# A nanobody against HapK

The target is the REDY-like protein HapK from Burkholderiales: MKKYLTIAMTNAAEGREADYNDWYENQHVFDVLAIPGVKSAQRFRMSDQSRQQLGYRYMALYEIETADITDIHKAIAQRAGTAAMPRSDAVGTDRMFLDYEVISPRITAEEAEAKRPKS

The starting nanobody, numbered sequentially along its chain: DVQLVESGGGLVQAGGSLGLSCAASGTTNFYVIMGWYRQAPGKQREMVATSYSKDHIEYADSAKGRFTISRDNAKNTVYLQMNSLKPEDTAVYYCNYVPLDWFDPPEDYWGQGTQVTVSS

Predicted starting complex, target first:
């Protein structure tokens, strides 16, 4: 099994942010979580304090455990726009999907303090 | 829109080899499933090889051990190397691109087809 962080970068369709966020939070996130191998989901909005802009106001992060990430891609392709994963017309047309493979353990601030070199 | 340009078809003698390629224009930010299908006269179109990634490939039983699919993601190009060709491999070969979207059902894109004829 390999671990991934999958990133979906999105925008709402113009004038549809409330509908977009409602659909994403109350429907889409749970439909993605129903796919075997998807372990968690969290949504983000670009902070107004960000100095760089990527053209995507929203991001969803998914923690994934799978032998092959393409099994997740296939599962989404089979479900998208069906009753298992209904679409919304509030989603903007510009979208980006990225997979990052985990290369280190997750380290908490508490763990990091225990490991800090003493000055 | 994605547009697909196929090349490499032709006439070849049984036991010979032929390489097909298909280049996609219209870059997308989606993951893309790439594949080759074929259709012989009077038959339904059938899968020959599908590349879900560089490392996740499926072949039809008729192609295993003789055909090799490969892809160059930077060039949006899929290849099919066909070795040990048989007369029954005679068909029109189509490339297939399936961009994956998390929100909309995927749409298939197909090439125009290239004729492969294997003479006995």
């Amino acid at each position: 099994m390999k671990k991934y962080l999958t990133i979906a970068m999105t925008n709402a369709a113009e004038g549809r942010e409330a509908d977009y966020n409602d659909w994403y939070e109350n429907q889409h996130v749970f439909d993605v979580l129903a796919i075997p191998g998807v372990k968690s989901a969290q949504r983000f909005r670009m902070s107004d304090q960000s100095r760089q802009q990527l053209g995507y106001r929203y991001m969803a992060l998914y923690e994934i455990e799978t032998a092959d990430i393409t099994d997740i891609h296939k599962a989404i392709a089979q479900r998208a726009g069906t009753a298992a994963m209904p679409r919304s017309d509030a989603v903007g047309t510009d979208r980006m999907f990225l997979d990052y493979e985990v290369i280190s353990p997750r380290i908490t601030a508490e763990e990091a303090e225990a490991k800090r070199p003493k000055s | 829109d994605v547009q697909l340009v196929e090349s490499g078809g032709g006439l070849v003698q049984a036991g010979g080899s032929l390489g097909l390629s298909c280049a996609a224009s219209g870059t997308t930010n989606f993951y893309v499933i790439m594949g080759w299908y074929r259709q012989a006269p009077g038959k339904q179109r059938e899968m020959v090889a599908t590349s879900y990634s560089k490392d996740h490939i499926e072949y039809a039983d008729s192609a295993k051990g003789r055909f090799t699919i490969s892809r160059d993601n930077a060039k949006n190009t899929v290849y099919l190397q066909m070795n040990s060709l048989k007369p029954e491999d005679t068909a029109v070969y189509y490339c297939n691109y399936v961009p994956l979207d998390w929100f909309d059902p995927p749409e298939d894109y197909w090439g125009q087809g290239t004729q492969v004829t294997v003479s006995s």

Nothing here was measured in a lab: the structures are computed, and every effect is judged from a predicted interface.

## CDR2 and the charged contacts

What does Y52W do in the binder's CDR2? Predicted affinity rises. The starting design has no reliable pose, whereas this variant docks with W52 against the target's helical residues T70 and K74. The larger ring probably covers more of the threonine methyl group and the lysine's carbon chain. This variant becomes the parent sequence.

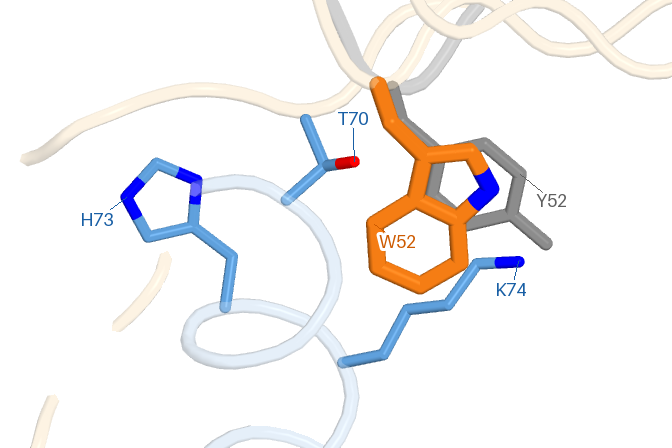
Y52W beside target T70, H73 and K74, with the old side chain gray, the new one orange and target residues blue. Only one of the repeated predictions is pictured each time, with dashes for its possible hydrogen bonds; the text counts only contacts that most of the models share.

How does F30Y/E58Q/D104L compare with that parent? It is predicted to be severely damaging, and the pose becomes uncertain. In the parent, F30 of CDR1 rests on target R95 and F97, E58 of CDR2 forms a salt bridge with target K74, and D104 of CDR3 pairs with target R87 and R95. Removing two acids that face positive charges is a plausible cause, though the mutations are not separated. The parent stays.

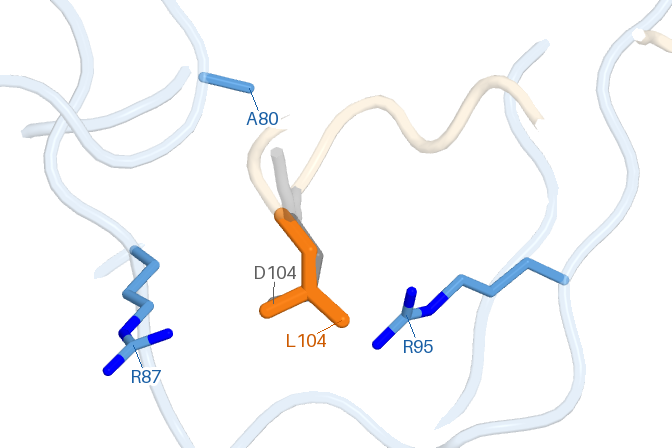
D104L with target A80, R87 and R95.

What follows from Y31Q/W52E/S53L/W102I? Predicted affinity falls steeply, with no dependable docking, and the variant is dropped. It removes three aromatic rings: Y31 on target H73, W52 on target T70 and K74, and W102 among target T6, V32, Y62, I76 and F97. S53 only grazes target T70. The combined loss of packing surface may be too great, but no single mutation can be blamed.

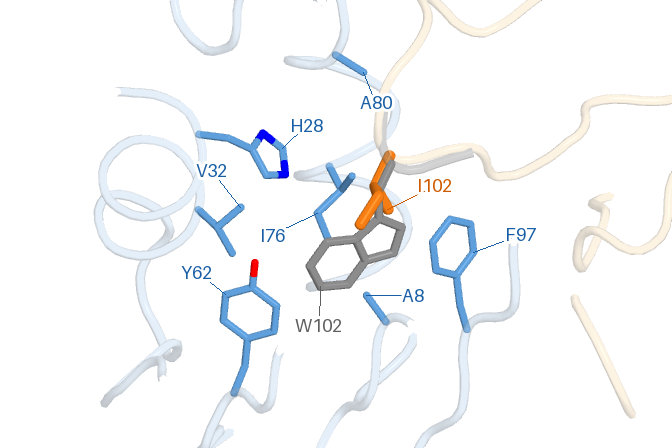
W102I with target A8, H28, V32, Y62, I76, A80 and F97.

And W52I alone? This is predicted to diminish binding greatly. The model no longer settles on a pose, so W52 is kept. Isoleucine is hydrophobic, but short and branched, which suggests that spanning target T70 and K74 takes a broad ring.

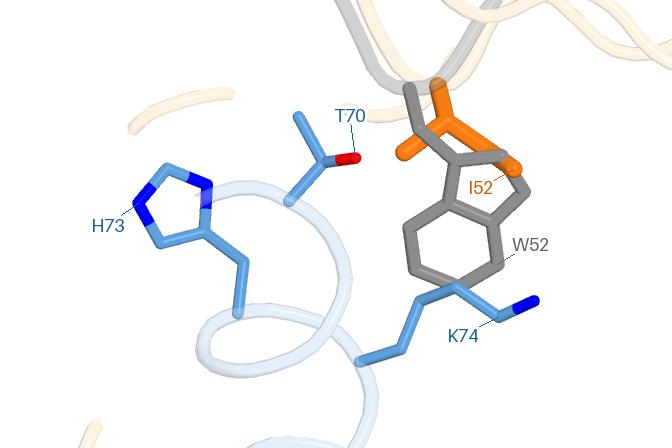
W52I with target T70, H73 and K74.

How does S53N/D101R/F103Y fare? Predicted affinity falls sharply, and the variant, which lacks a reliable pose, is set aside. S53 has little contact to lose, but D101 in CDR3 forms a salt bridge with target R95, and an arginine would be expected to repel that partner. F103 sits in a pocket of target T10, W23, Y24, H28, V91, R95 and F97, where an added hydroxyl might not fit. Either change could be responsible.

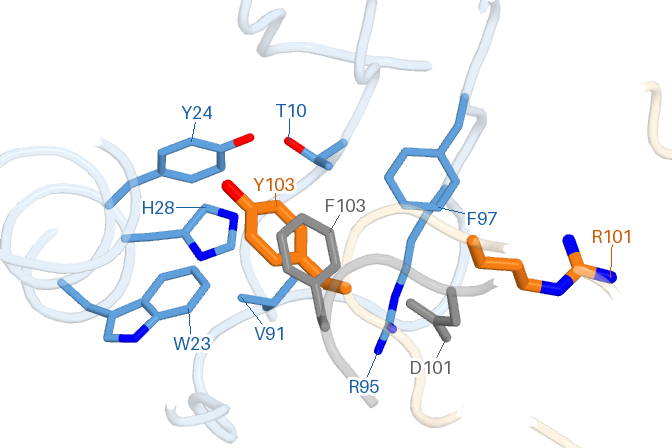
F103Y and D101R, laid onto the earlier design's pose, with target T10, W23, Y24, H28, V91, R95 and F97.

## The hydrophobic side chains of CDR3

What is the effect of L100K? It is predicted to be highly damaging and is not kept. L100 lies against H73 and A77 on the target helix, while the lysine variant cannot be placed with confidence. A charged group probably pays a high price for shedding water at this packed site.

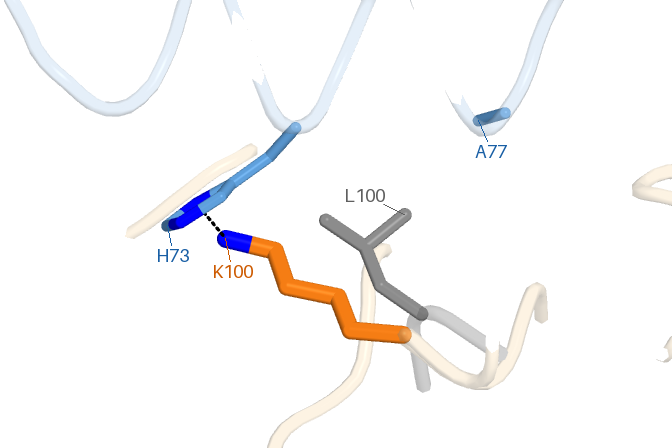
L100K with target H73 and A77.

What about L100I at the same position? This mutation is predicted to boost binding and joins the parent sequence. The side chain shifts from target H73 and A77 to I76 and A77. Nearby, binder W102 gains packing on target I72 and H73 and a backbone hydrogen bond to H28. Branching closer to the backbone may seat the loop better while keeping it nonpolar.

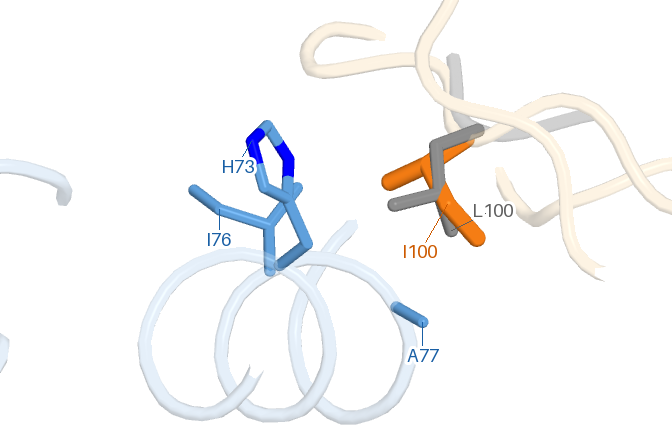
L100I with target H73, I76 and A77.

What happens with F103K? Predicted affinity falls a long way, and no trustworthy pose remains. F103 fills the pocket lined by the target's aromatic W23, Y24 and F97. Lysine lacks the flat ring and would bring a positive charge near target R95, both likely penalties. Phenylalanine stays.

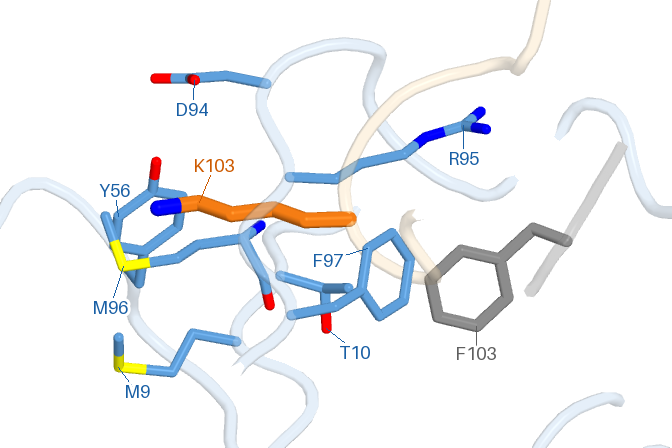
F103K, laid onto the earlier design's pose, with target M9, T10, Y56, D94, R95, M96 and F97.

## The target helix and the neighboring strands

How does H56R in CDR2 affect the complex? It is predicted to be advantageous and is carried forward. Histidine simply rests on target T70, whereas arginine hydrogen-bonds to it and forms salt bridges with target D68 and D71. Those gains apparently outweigh the like charge of nearby target K74. Elsewhere, binder Y31 picks up target T70, while W102 loses its bond to target H28 and its packing on H73.

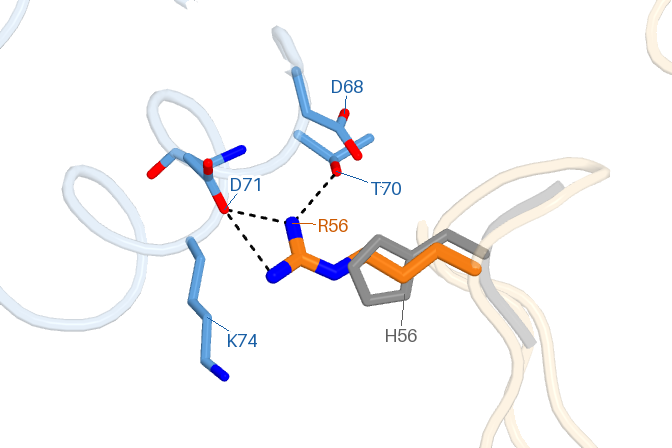
H56R with target D68, T70, D71 and K74.

What does W102L do in CDR3? Predicted affinity falls, so the parent is unchanged. Leucine retains target V32, I76 and F97 and restores the backbone bond to H28, but gives up T6, Y62 and I72. Binder D101 gains contact with target F97, and Y31 loses target T70. In this setting, the smaller side chain seems to leave the site underfilled.

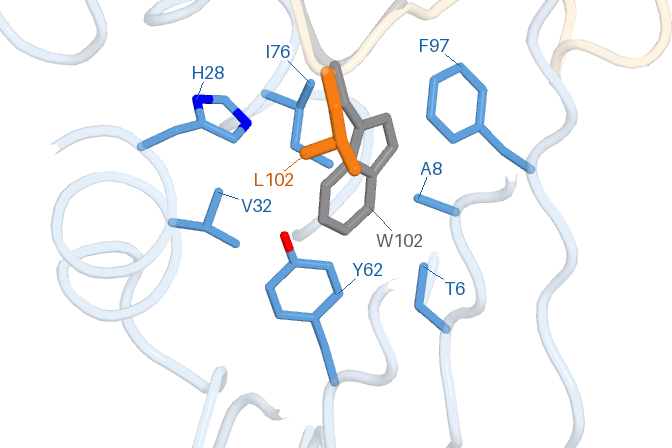
W102L with target T6, A8, H28, V32, Y62, I76 and F97.

Where does R56Y/F103T/P105L lead? It is predicted to diminish binding drastically, leaves the docking unresolved, and is discarded. Tyrosine cannot form R56's salt bridges, and threonine is much too small to fill F103's pocket. Leucine also replaces a rigid CDR3 proline that lies on target loop residues A80 and G81. Any of these could contribute.

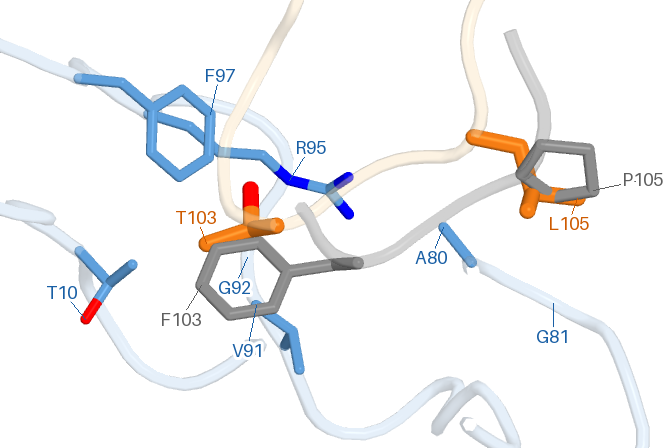
F103T and P105L, laid onto the earlier design's pose, with target T10, A80, G81, V91, G92, R95 and F97.

## CDR1 and the adjoining loops

What comes of N29P/Y31F/I100L/P106D? Predicted affinity falls heavily, without a credible pose, and the parent stands. N29 in CDR1 hydrogen-bonds to target Y56 and the R95 backbone, rests on M96, and pairs backbone to backbone with F97. Proline has neither a polar side chain nor a backbone NH, so it could disrupt this attachment. However, the variant also removes Y31's hydroxyl near target T70 and H73, reverses the favorable L100I, and puts a charge where P106 meets target A77.

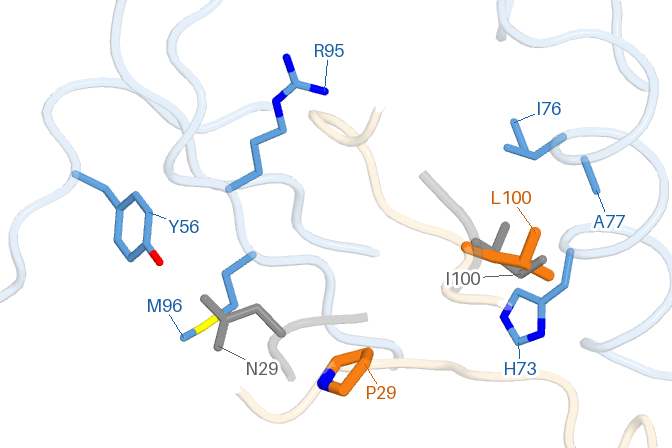
I100L and N29P, laid onto the earlier design's pose, with target Y56, H73, I76, A77, R95 and M96.

How does Y31W/W102L/E107K perform? The combination is predicted to boost binding and becomes the parent sequence. Y31 touches only target T70 and H73, but W31 packs against T6, H73, I76, F97 and D99 and hydrogen-bonds to H73 and D99. L102 holds target V32, Y62, I76 and F97, giving up T6 and I72. Binder position 107 has no lasting contact either way, while W52, I100 and D101 gain packing on target H73, A77 and F97, respectively.

Since W102L alone is unfavorable, its partners evidently compensate. W31 may fill space vacated by W102, as its contact with target T6 suggests, but neither Y31W nor E107K is tested alone.

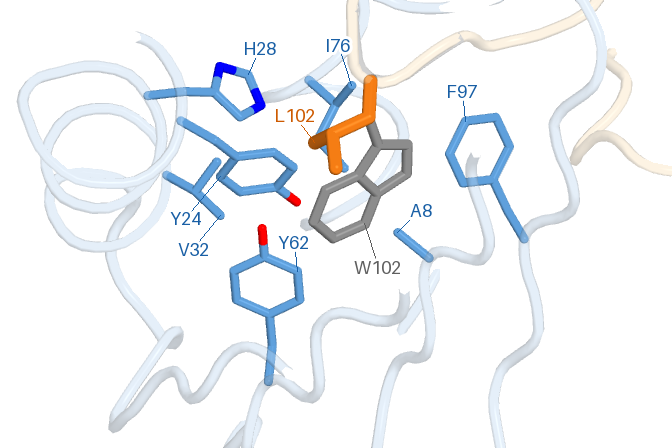
W102L with target A8, Y24, H28, V32, Y62, I76 and F97.

What does N29L/L102A/P105I/P106R bring? It is predicted to be very damaging, with no well-defined pose, and is not adopted. Leucine cannot make N29's side-chain hydrogen bonds, and alanine removes most of L102's packing surface. Replacing the prolines that touch target G81 and A77 may also loosen CDR3. The separate effects are unknown.

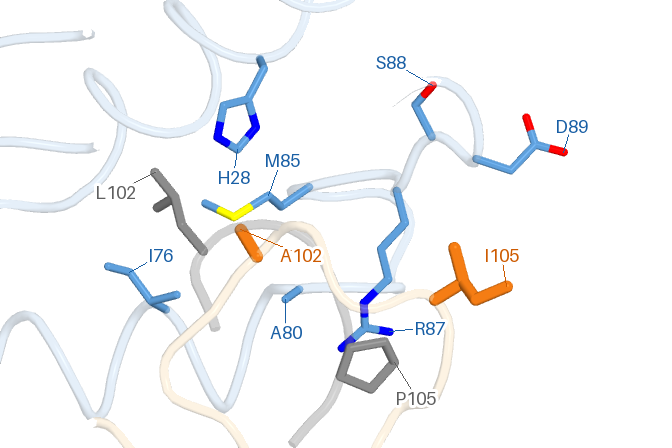
L102A and P105I with target H28, I76, A80, M85, R87, S88 and D89.

What is the result of T28I/F30L/I33V/P99L? Predicted affinity rises, and all four mutations enter the parent sequence. L30 rests on target F97 as F30 did, while binder positions 28 and 33 in CDR1 and 99 in CDR3 make no consistent target contact before or after. N29 even loses its bond to the target's R95 backbone. The contacts do not explain this gain.

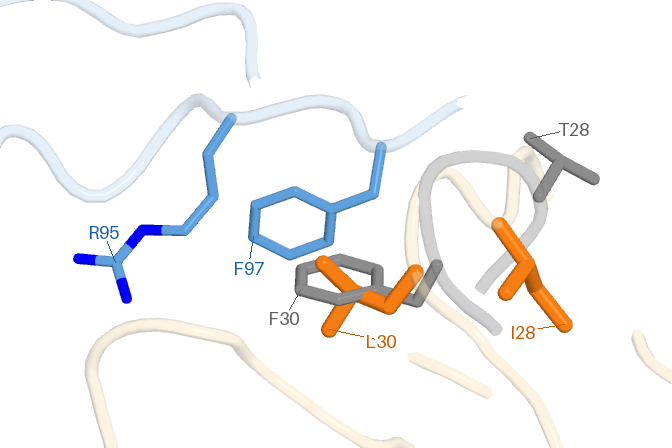
F30L and T28I with target R95 and F97.

How does V33T/W52I/I100Y/L102F turn out? Predicted affinity falls markedly, and the parent is retained. I52 keeps target T70 but loses H73 and K74, and Y100 keeps A77 but loses H73 and I76. F102 adds target T6, A8 and V32, while D101 loses its packing on target R95. Position 33 stays out of contact. The extra packing by F102 apparently cannot offset the losses along the helix.

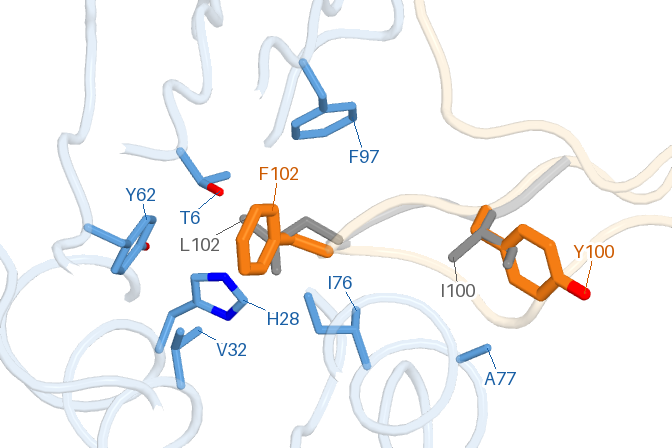
L102F and I100Y with target T6, H28, V32, Y62, I76, A77 and F97.

What about W52I/D55E/I100Y? It is predicted to diminish binding and is not carried forward. I52 again holds only target T70, Y100 touches H73 and A77 but misses I76, and CDR2 position 55 has no persistent contact. Binder R56 gains packing on target D68 and moves away from K74, L102 gains a backbone bond to target H28, and W31 loses packing on target D99. Poorer coverage of the helix is again a likely cause. The drop is smaller than in the previous variant, hinting that V33T or L102F carries a further cost, or that D55E helps.

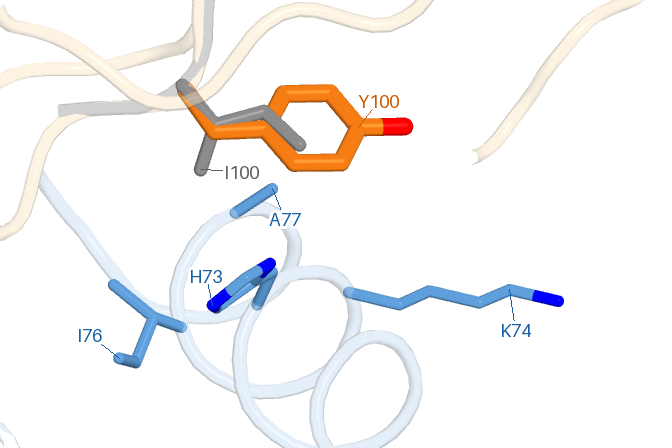
I100Y with target H73, K74, I76 and A77.

## What HapK wants from a binder

The best design carries T28I/F30L/Y31W/I33V/Y52W/H56R/P99L/L100I/W102L/E107K. It has a confidently modelled interface and far higher predicted affinity than the start.

Its sequence is: DVQLVESGGGLVQAGGSLGLSCAASGTINLWVVMGWYRQAPGKQREMVATSWSKDRIEYADSAKGRFTISRDNAKNTVYLQMNSLKPEDTAVYYCNYVLIDLFDPPKDYWGQGTQVTVSS

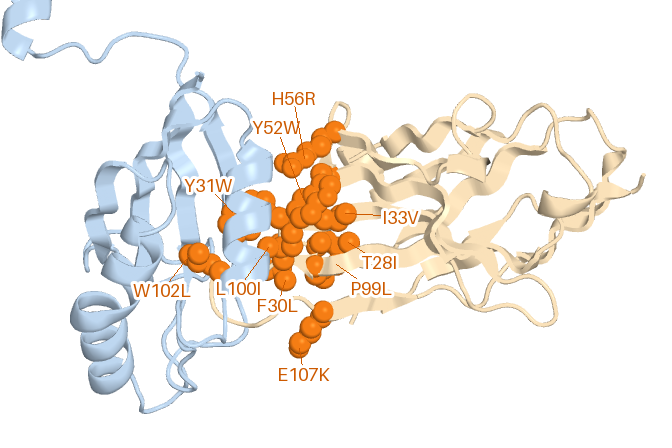
The final complex, with the target pale blue, the binder pale orange and side chains that differ from the start as orange spheres.

Along the target helix from T70 to A77, the predictions favor a broad ring at binder position 52 and a compact, branched hydrophobe at 100, namely tryptophan and isoleucine. At the helix's acidic end, they favor arginine at 56, which pairs with target D71.

Between that helix and the strands bearing target T6, Y62 and F97, the best model uses W31 together with L102, so these positions are best chosen as a pair. F103 fills the neighboring aromatic pocket, and every variant replacing it fares much worse.

The predictions also favor keeping D101 and D104 opposite target R95 and R87, N29 beside target Y56 and F97, and P105 and P106 against target G81 and A77, although these are changed only in combinations. They argue against lysine at 100 or 103, isoleucine at 52, shrinking 102 without a compensating change, and stripping away the acids that face the target's positive charges.